# Designing a Minibinder for a Surface of Mixed Charges

Some protein surfaces offer a greasy pocket that a binder can simply fill. This one, on the pyridoxal phosphate homeostasis protein from Synergistales, offers mostly charge. Acidic and basic side chains sit close together, with only small hydrophobic patches between them. A binder has to put each charge beside its opposite, keep like charges apart, and still find something nonpolar to lean on. The protein's family is associated with keeping the cell's vitamin B6 cofactor in balance.

Everything here is computed: structures come from prediction, and a model's interface score, not a laboratory assay, decides how each variant fares. Whether any of these designs really binds is unknown.

Target sequence: MVIEVISMNVAKIKERIADAAIKAGRKPEEIKIVAATKTRTLEEMIAVAKSGVYAIGENRVQEAMAKKNSWPEDVRIPWHFIGTLQRNKARKAIDIFDCIQSVNSSTLADTLQRIAKEKNKKLECMVEVNISGEESKQGVDPGDVEALVEHVLNDCDCLKLIGLMGMAPLTEKEFEIRRSFALLRELCSKLEESLQIRLPELSMGMSDDFEYAIMEGSTMVRIGTALFGPRR

Starting binder, a minibinder of 75 residues: QEEAIRRYLASPEFRRDVRELRRERRRLSRGSGMSRAQEFSALVVDVRIAANRAYGLEFDDDEVFQELLAAIAAA

A model of the two together, with the target as the first chain:
Amino acid sequence: MVIEVISMNVAKIKERIADAAIKAGRKPEEIKIVAATKTRTLEEMIAVAKSGVYAIGENRVQEAMAKKNSWPEDVRIPWHFIGTLQRNKARKAIDIFDCIQSVNSSTLADTLQRIAKEKNKKLECMVEVNISGEESKQGVDPGDVEALVEHVLNDCDCLKLIGLMGMAPLTEKEFEIRRSFALLRELCSKLEESLQIRLPELSMGMSDDFEYAIMEGSTMVRIGTALFGPRR
Amino acid sequence: QEEAIRRYLASPEFRRDVRELRRERRRLSRGSGMSRAQEFSALVVDVRIAANRAYGLEFDDDEVFQELLAAIAAA
Repeated sequence: MVIEVISMNVAKIKERIADAAIKAGRKPEEIKIVAATKTRTLEEMIAVAKSGVYAIGENRVQEAMAKKNSWPEDVRIPWHFIGTLQRNKARKAIDIFDCIQSVNSSTLADTLQRIAKEKNKKLECMVEVNISGEESKQGVDPGDVEALVEHVLNDCDCLKLIGLMGMAPLTEKEFEIRRSFALLRELCSKLEESLQIRLPELSMGMSDDFEYAIMEGSTMVRIGTALFGPRR
Repeated sequence: QEEAIRRYLASPEFRRDVRELRRERRRLSRGSGMSRAQEFSALVVDVRIAANRAYGLEFDDDEVFQELLAAIAAA
């Protein structure tokens, strides 16, 4: 059964997380699983939500809206937005998501702030940083991150900044993958010190590199294929 | 992308896909307590997933999404 396969895959991922955490001198409980549910059916998403992951993560607002409309009320789990958020979809996103991990400009932050204020809501968010070294990839350039974080802290009081998010470059070289995750961790630590704030979350690591991300300090991993198995 | 989407929505393949997915959705939702509106939203998810898997199509733009809704309702 698809449900039994998903439950088994979640258990296997949790074991790999625990092994990586222990090797890194960390407690397994420090790492949260965000199930990347793009292109997954409602039935697959409900199954993974009941299997002990921390949150579901969606990449597209319209897909998430359709899924949310049919979501069973008795299955309670945080919803995270982990894709690129266009400003014109921000209002719908605030209605759907508990956290937006992909804030990448002051303009987007201001749009989210205005809408959150209108709705009398507080919204958790993370700044997405381009740690891949590839110009065409998503996220704020590392050199521009501090200015964006300061903008959010000073001007966006409806946004609760809880951390940073990033994706490693597409490579098989462990050194390159770990260096990019270390960059995100080091940037986070620098911001905490220079701005006198807490940024407790590092959302980094996906199906093929989450053990490396854990070794470099990840607190959230975004897992898709490894949870849901092959498509039929 | 928009042109490929509209070509698909007008195609006999789309009508066949929706017919099959509607049948399967009714089976999956039997006894679930879903309203008719919730079943329609679930069917929309089913169609989006199938189109993405088969043809790489994405329905992210609001205008394109509304075209999808209308096309499913008409199919």

On the target, the acids at this site include Glu43, Glu44 and Glu63, and the bases include Arg40, Arg60, Lys89 and Lys92. Met65 and Ala66 supply some of the nonpolar surface. The starting binder meets them mainly with its third helix, helped by Arg25 on helix 2, a loop carrying Glu58 and Asp60, and Asp62 and Phe65 on helix 4. Each round swaps one or two binder residues in the current lead, and a variant replaces that lead only if it is predicted to bind better.

1. The first round makes a single swap, R53E, on helix 3 of the binder. Arg53 hydrogen-bonds to the backbone of the target's Thr39 and forms a salt bridge with its Glu44, though it also sits near the like-charged Arg40. In silico, the R53E variant's affinity declines relative to the current lead, so the starting design stays. The model gives no dependable pose for the new side chain. A likely reason is charge: glutamate would face Glu44 with the same sign.

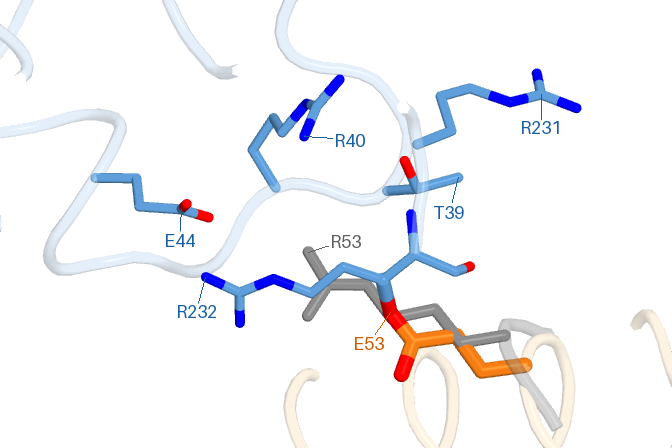
Close-up of R53E, with the old side chain in gray, the new one in orange, and the target's Thr39, Arg40, Glu44, Arg231 and Arg232 in blue. Dashes in these pictures mark polar contacts in a single prediction; a bond that most other predictions lack is treated as absent in the text.

2. Round two pairs L28R on helix 2 with Q38N on helix 3. Leu28 makes only slight contact with the target's Glu43, while Gln38 hydrogen-bonds through its own backbone to Ser70. The double swap leaves the binder's predicted hold on the target looser than the current lead's, and the starting design stays again. Neither new residue can be placed reliably. The contacts don't explain the result: an arginine near Glu43 sounds favorable, and the Gln38 bond doesn't depend on its side chain.

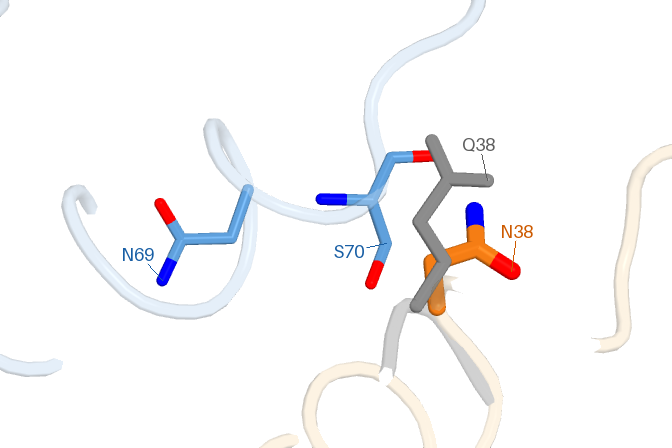
Close-up of Q38N, laid onto the earlier design's pose, with the target's Asn69 and Ser70.

3. Next comes I49V, in the middle of helix 3. Ile49 rests against the target's Thr39, Arg40 and Thr41. Against the target, the I49V variant is predicted to perform better than the current lead, and it becomes the new lead. Yet the contacts look thinner: Val49 touches only Thr41, and the binder's Arg53 loses its hydrogen bond to the Thr39 backbone. Perhaps the slightly smaller side chain simply suits the space better, but the listed contacts don't show why.

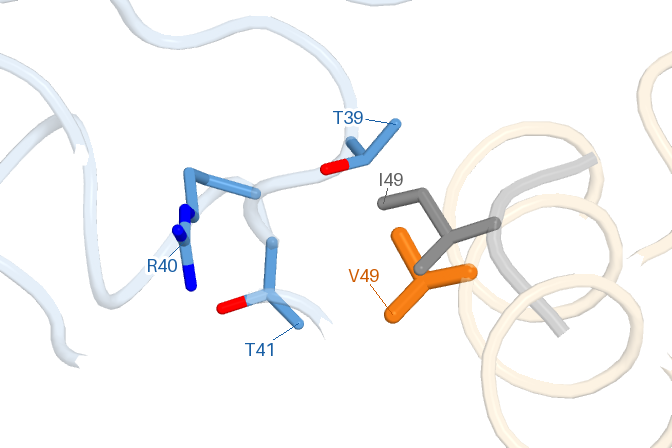
Close-up of I49V beside the target's Thr39, Arg40 and Thr41.

4. Round four joins M34G, in the loop before helix 3, with V44S on that helix. Both old residues sit at the margins: Met34 lightly meets the target's Ser70, and Val44 lightly meets Ala66. Following M34G and V44S, the modelled complex is far less stable, so the lead with Val49 remains. No trustworthy position emerges for either new residue. Both swaps remove nonpolar side chain, which may matter, but nothing here separates one from the other.

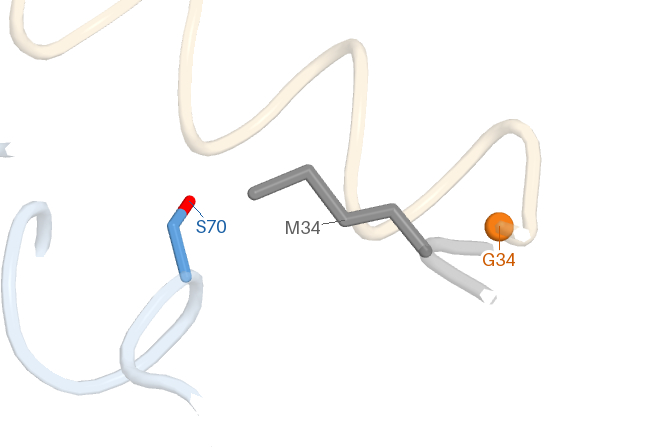
Close-up of M34G near the target's Ser70.

5. The fifth round returns to position 49 with V49A. In the current lead, Val49 leans on the target's Thr41. The V49A variant has been scored against that lead, and its predicted binding is judged much worse, so valine stays. The model offers no clear placement for the alanine. Size is the plausible reason: alanine may be too small to fill the space beside the threonines.

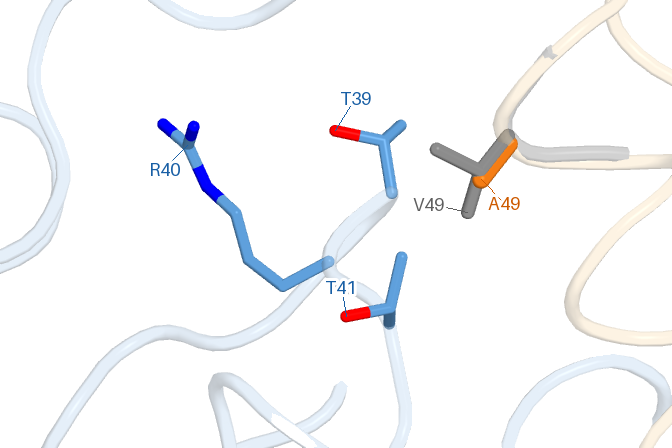
Close-up of V49A beside the target's Thr39, Arg40 and Thr41.

6. Now the loop before helix 4, with D60F. Asp60 lies against the target's Arg60 and forms a salt bridge with it. If D60F is made, binding to the target is likely to be far poorer, and the lead is unchanged. The phenylalanine has no reliably predicted contacts. The swap trades a negative charge beside an arginine for a bulky, uncharged ring, and losing that charge pairing probably hurts.

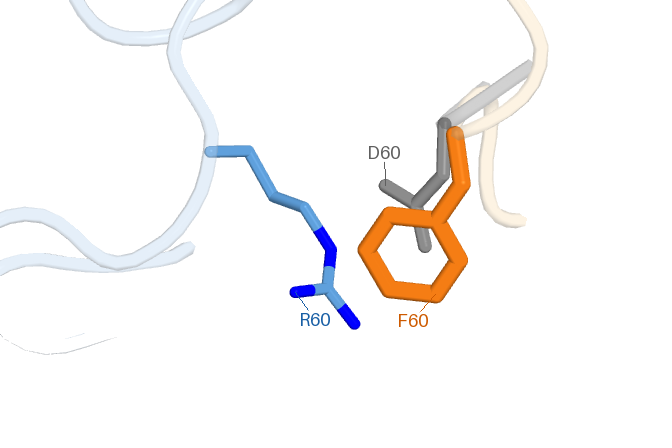
Close-up of D60F, laid onto the earlier design's pose, with the target's Arg60.

7. Round seven trims two side chains together, L28A on helix 2 and S41A on helix 3. Leu28 lightly touches the target's Glu43, and Ser41 sits against Ala66. In silico, the double variant's affinity falls far below that of the current lead, which is kept. Neither alanine settles into a clear modelled contact. Both swaps shrink the side chain, so lost contact surface is a fair guess, but the pair can't be split.

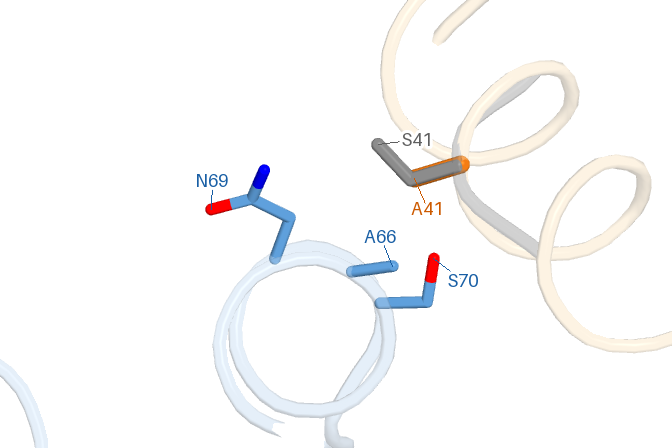
Close-up of S41A, laid onto the earlier design's pose, with the target's Ala66, Asn69 and Ser70.

8. Two helix 3 residues change next, R48M and N52D. Arg48 rests on the target's Glu63 and forms a salt bridge with it, while Asn52 only brushes Thr39. R48M with N52D leaves the binder's predicted hold on the target much tighter than before, and the double variant becomes the new lead. Met48 still covers Glu63, though without the salt bridge, and Asp52 now sits firmly against Thr39. Elsewhere, the binder's Val49 also reaches Thr39, Glu58 rests on Arg60, and Phe65 meets Met65. In exchange, the backbone hydrogen bonds from Gln38 and Ala42 to Ser70 disappear, as does Asp60's salt bridge with Arg60. The new acid may suit the nearby basic residues, but the two swaps arrive together and neither can claim the gain.

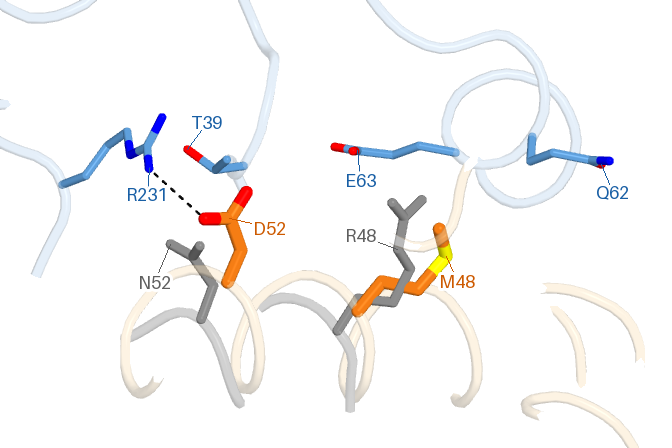
Close-up of R48M and N52D, with the target's Thr39, Gln62, Glu63 and Arg231.

9. Position 53 comes up again with R53N. In the current lead, Arg53 bonds to the Thr39 backbone, pairs with Glu44, rests on Arg232 and sits close to Arg40, all on the target. Against the target, the R53N variant is predicted to perform on par with the current lead, so arginine stays. Asn53 makes only faint contact with Thr39, Arg231 and Arg232, while the binder's Val49 gains contact with Arg40. A neutral side chain gives up the pairing with Glu44 but also the crowding with Arg40, and the two may roughly cancel.

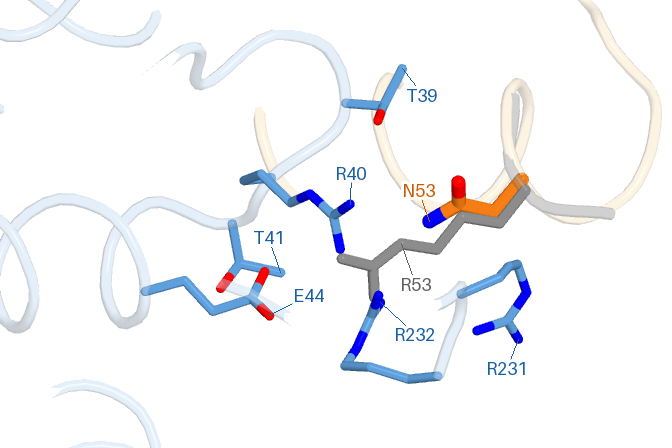
Close-up of R53N among the target's Thr39, Arg40, Thr41, Glu44, Arg231 and Arg232.

10. The tenth round shortens an acid in the loop, E58D. Glu58 lies against the target's Arg60 and forms a salt bridge with it. Following E58D, the modelled complex is more stable, and the variant becomes the new lead. Asp58 keeps both contacts with Arg60. Elsewhere, the binder's Arg53 no longer rests on Arg232, and Asp60 loses its backbone hydrogen bond to Lys89. The shorter acid may fit the loop better, but the contacts themselves don't account for the gain.

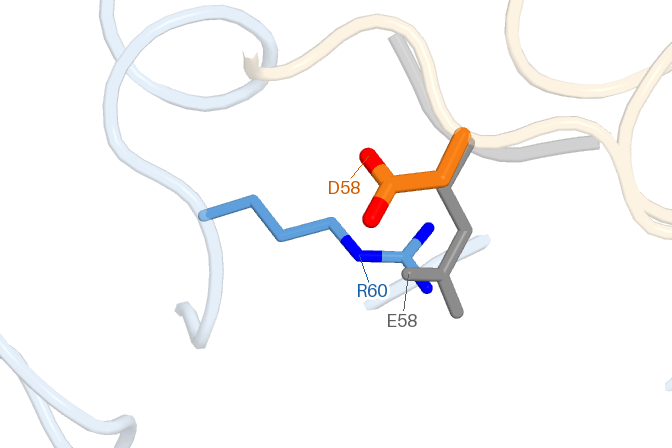
Close-up of E58D beside the target's Arg60.

11. D58Q then tests the same position without a charge. Asp58 touches the target's Arg60 and pairs with it. The D58Q variant has been scored against the current lead, and its predicted binding is judged worse, so aspartate stays. Gln58 still lies on Arg60, without the salt bridge. The binder's Asp60 picks up a salt bridge with Arg60 and a backbone bond to Lys89, but its side chain loses hydrogen bonds to the backbones of Val61 and Gln62. That disturbance next door is one possible reason.

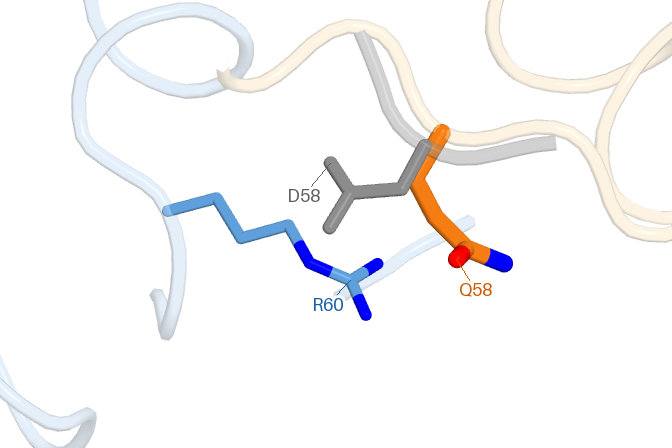
Close-up of D58Q beside the target's Arg60.

12. Attention moves to helix 4 with F65L. Phe65 rests on the target's Gln62 and Met65, one of the few nonpolar contacts available. If F65L is made, binding to the target is likely to be poorer, and the lead stands. Leu65 still reaches Gln62 but no longer Met65. Leucine is also nonpolar but smaller and without the ring, so lost contact with the methionine is the likely cost.

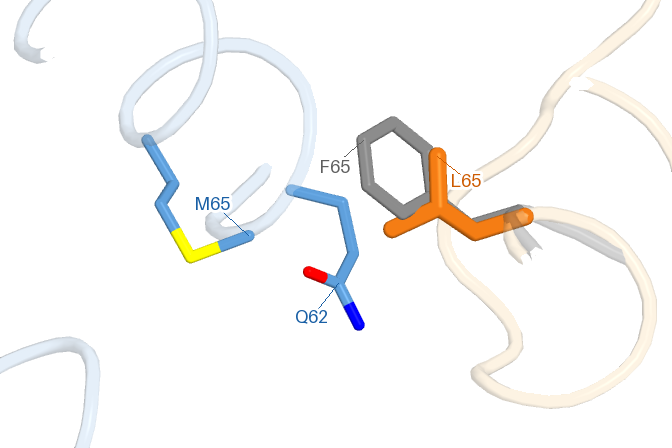
Close-up of F65L with the target's Gln62 and Met65.

13. Round thirteen combines R25Q on helix 2 with F59Y in the loop. Arg25 forms a salt bridge with the target's Glu43, and Phe59 only skims Gln62. In silico, the double variant's affinity drops far below the current lead's, and the lead is kept. Gln25 holds no lasting contact, while Tyr59 skims Gln62 as before. The binder gains backbone bonds from Gln38 and Ala42 to Ser70 and from Asp60 to Lys89, and its Asp46 no longer crowds the like-charged Glu43. The lost salt bridge is a natural suspect, though this pair alone can't prove it.

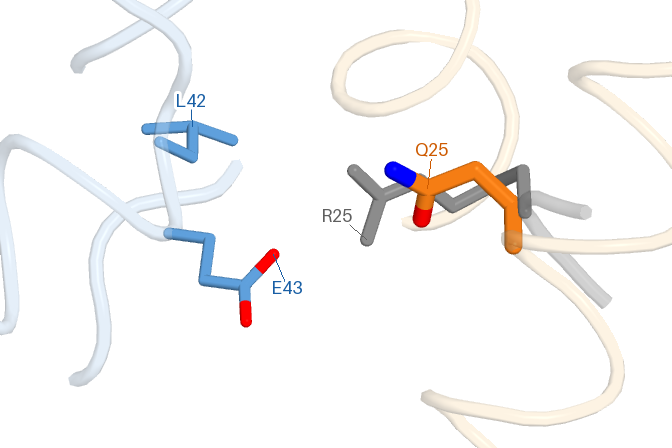
Close-up of R25Q near the target's Leu42 and Glu43.

14. F65Q puts a polar side chain at position 65, where Phe65 covers the target's Gln62 and Met65. F65Q leaves the binder's predicted hold on the target much looser than the current lead's, so phenylalanine stays. Gln65 keeps Gln62 but loses Met65, and a new backbone bond from the binder's Asp60 to Lys89 doesn't make up for it. A polar amide is probably a poor partner for the nonpolar methionine.

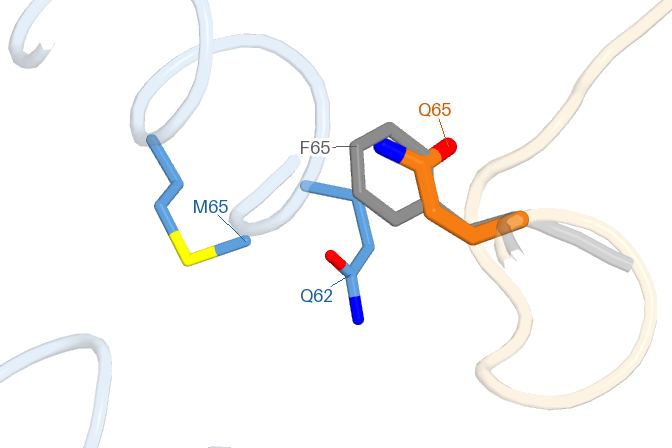
Close-up of F65Q with the target's Gln62 and Met65.

15. Two contact positions change at once with R25E and D58Y. Arg25 pairs with the target's Glu43, and Asp58 touches and pairs with Arg60. Against the target, the double variant is predicted to perform far worse than the current lead, which remains. Glu25 finds no durable contact, and Tyr58 lies on Arg60 without a salt bridge. The binder's Gln38 and Ala42 regain backbone bonds to Ser70 and Asp46 moves clear of Glu43, but Asp60 loses its bonds to the Val61 and Gln62 backbones. Both salt bridges are gone, which may explain the drop, but the shares can't be divided.

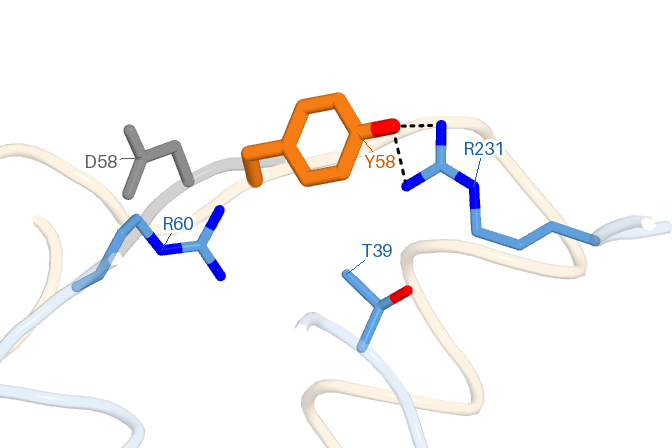
Close-up of D58Y with the target's Thr39, Arg60 and Arg231.

16. D58N makes a subtler change, replacing the acid with its neutral, similarly sized counterpart. Asp58 rests on the target's Arg60 and forms a salt bridge with it. Following D58N, the modelled complex is about equally stable, so the lead keeps its aspartate. Asn58 still lies against Arg60, only without the charge pairing. A compact polar side chain may be enough here, with the charge itself adding little.

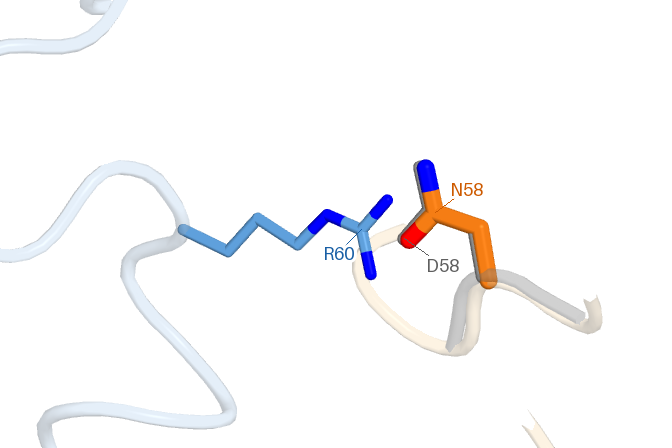
Close-up of D58N beside the target's Arg60.

17. D58G removes the side chain at this position altogether, and with it whatever touches the target's Arg60. The D58G variant has been scored against the current lead, and its predicted binding is judged far worse, so the lead holds. Gly58 makes no stable contact, and the binder's Asp52 also loses its salt bridge with Arg60. With no side chain to cover the arginine, the loop probably gives up too much contact.

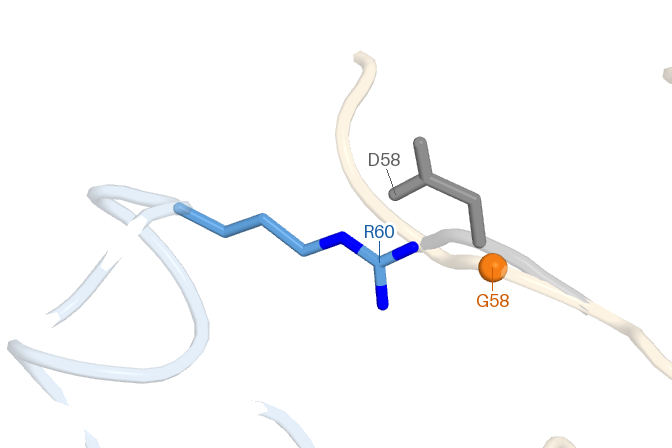
Close-up of D58G beside the target's Arg60.

18. The last round, R25S, changes position 25 alone. Arg25 forms its salt bridge with the target's Glu43. If R25S is made, binding to the target is likely to be far poorer, and the lead is retained. Ser25 reaches nothing consistently. The binder's Val49 also loses contact with Thr41, while Asp46 no longer sits near Glu43. Serine is short and uncharged, so the missing partner for Glu43 is the likeliest cause.

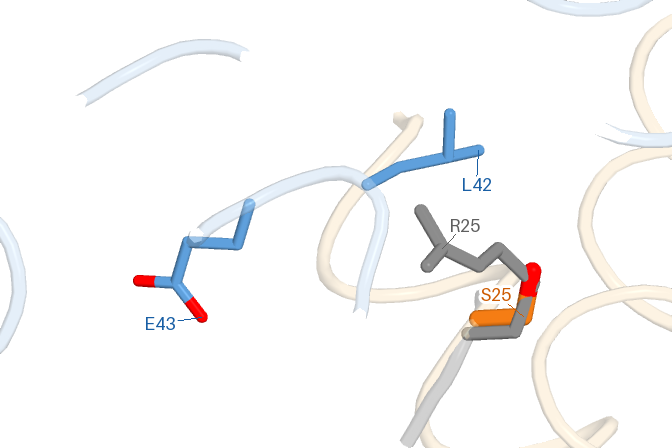
Close-up of R25S near the target's Leu42 and Glu43.

The overall best is therefore the lead from round ten, which differs from the starting binder by I49V, R48M, N52D and E58D. It is predicted to bind far better than the start, with a confidently modelled interface.

Final binder: QEEAIRRYLASPEFRRDVRELRRERRRLSRGSGMSRAQEFSALVVDVMVAADRAYGLDFDDDEVFQELLAAIAAA

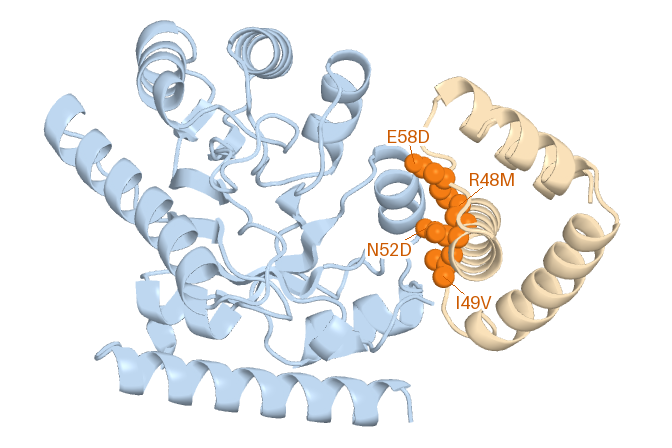
The whole final complex, with the target in pale blue, the binder in pale orange, and the side chains that differ from the start as orange spheres.

What does this target want from a binder? The predictions favor charge matching at a few fixed points. Position 25 should carry a positive charge for the target's Glu43: serine alone is far worse, and glutamine and glutamate also fail, though each alongside another swap. Position 60 favors aspartate, which in the final model rests on Arg60 and bonds to the backbones of Val61 and Gln62. A large aromatic ring there is strongly disfavored.

Position 58 wants a compact polar side chain over Arg60. Aspartate is predicted to beat glutamate, asparagine matches aspartate, glutamine is worse and glycine far worse. Tyrosine was tried only together with R25E, so its own effect is unclear. Position 53 takes arginine or neutral asparagine about equally well, while glutamate, tried in the starting design, is disfavored near Glu44.

The nonpolar spots are small but demanding. Position 49 favors valine over both isoleucine and the much poorer alanine, beside Thr39, Arg40 and Thr41. Position 65 favors phenylalanine, which covers Gln62 and Met65. Leucine loses ground there, and polar glutamine loses far more.

Some lessons stay open. Met48 and Asp52 came as a pair with a large predicted gain, so they are best kept together until each is tested alone. The paired swaps at positions 28, 34, 38, 41 and 44 all did poorly, which argues for caution there without showing which residue matters. Finally, a longer list of contacts isn't a reliable guide: some variants gained hydrogen bonds and were still predicted to bind far worse, while valine at position 49 touched less of the target and came out ahead.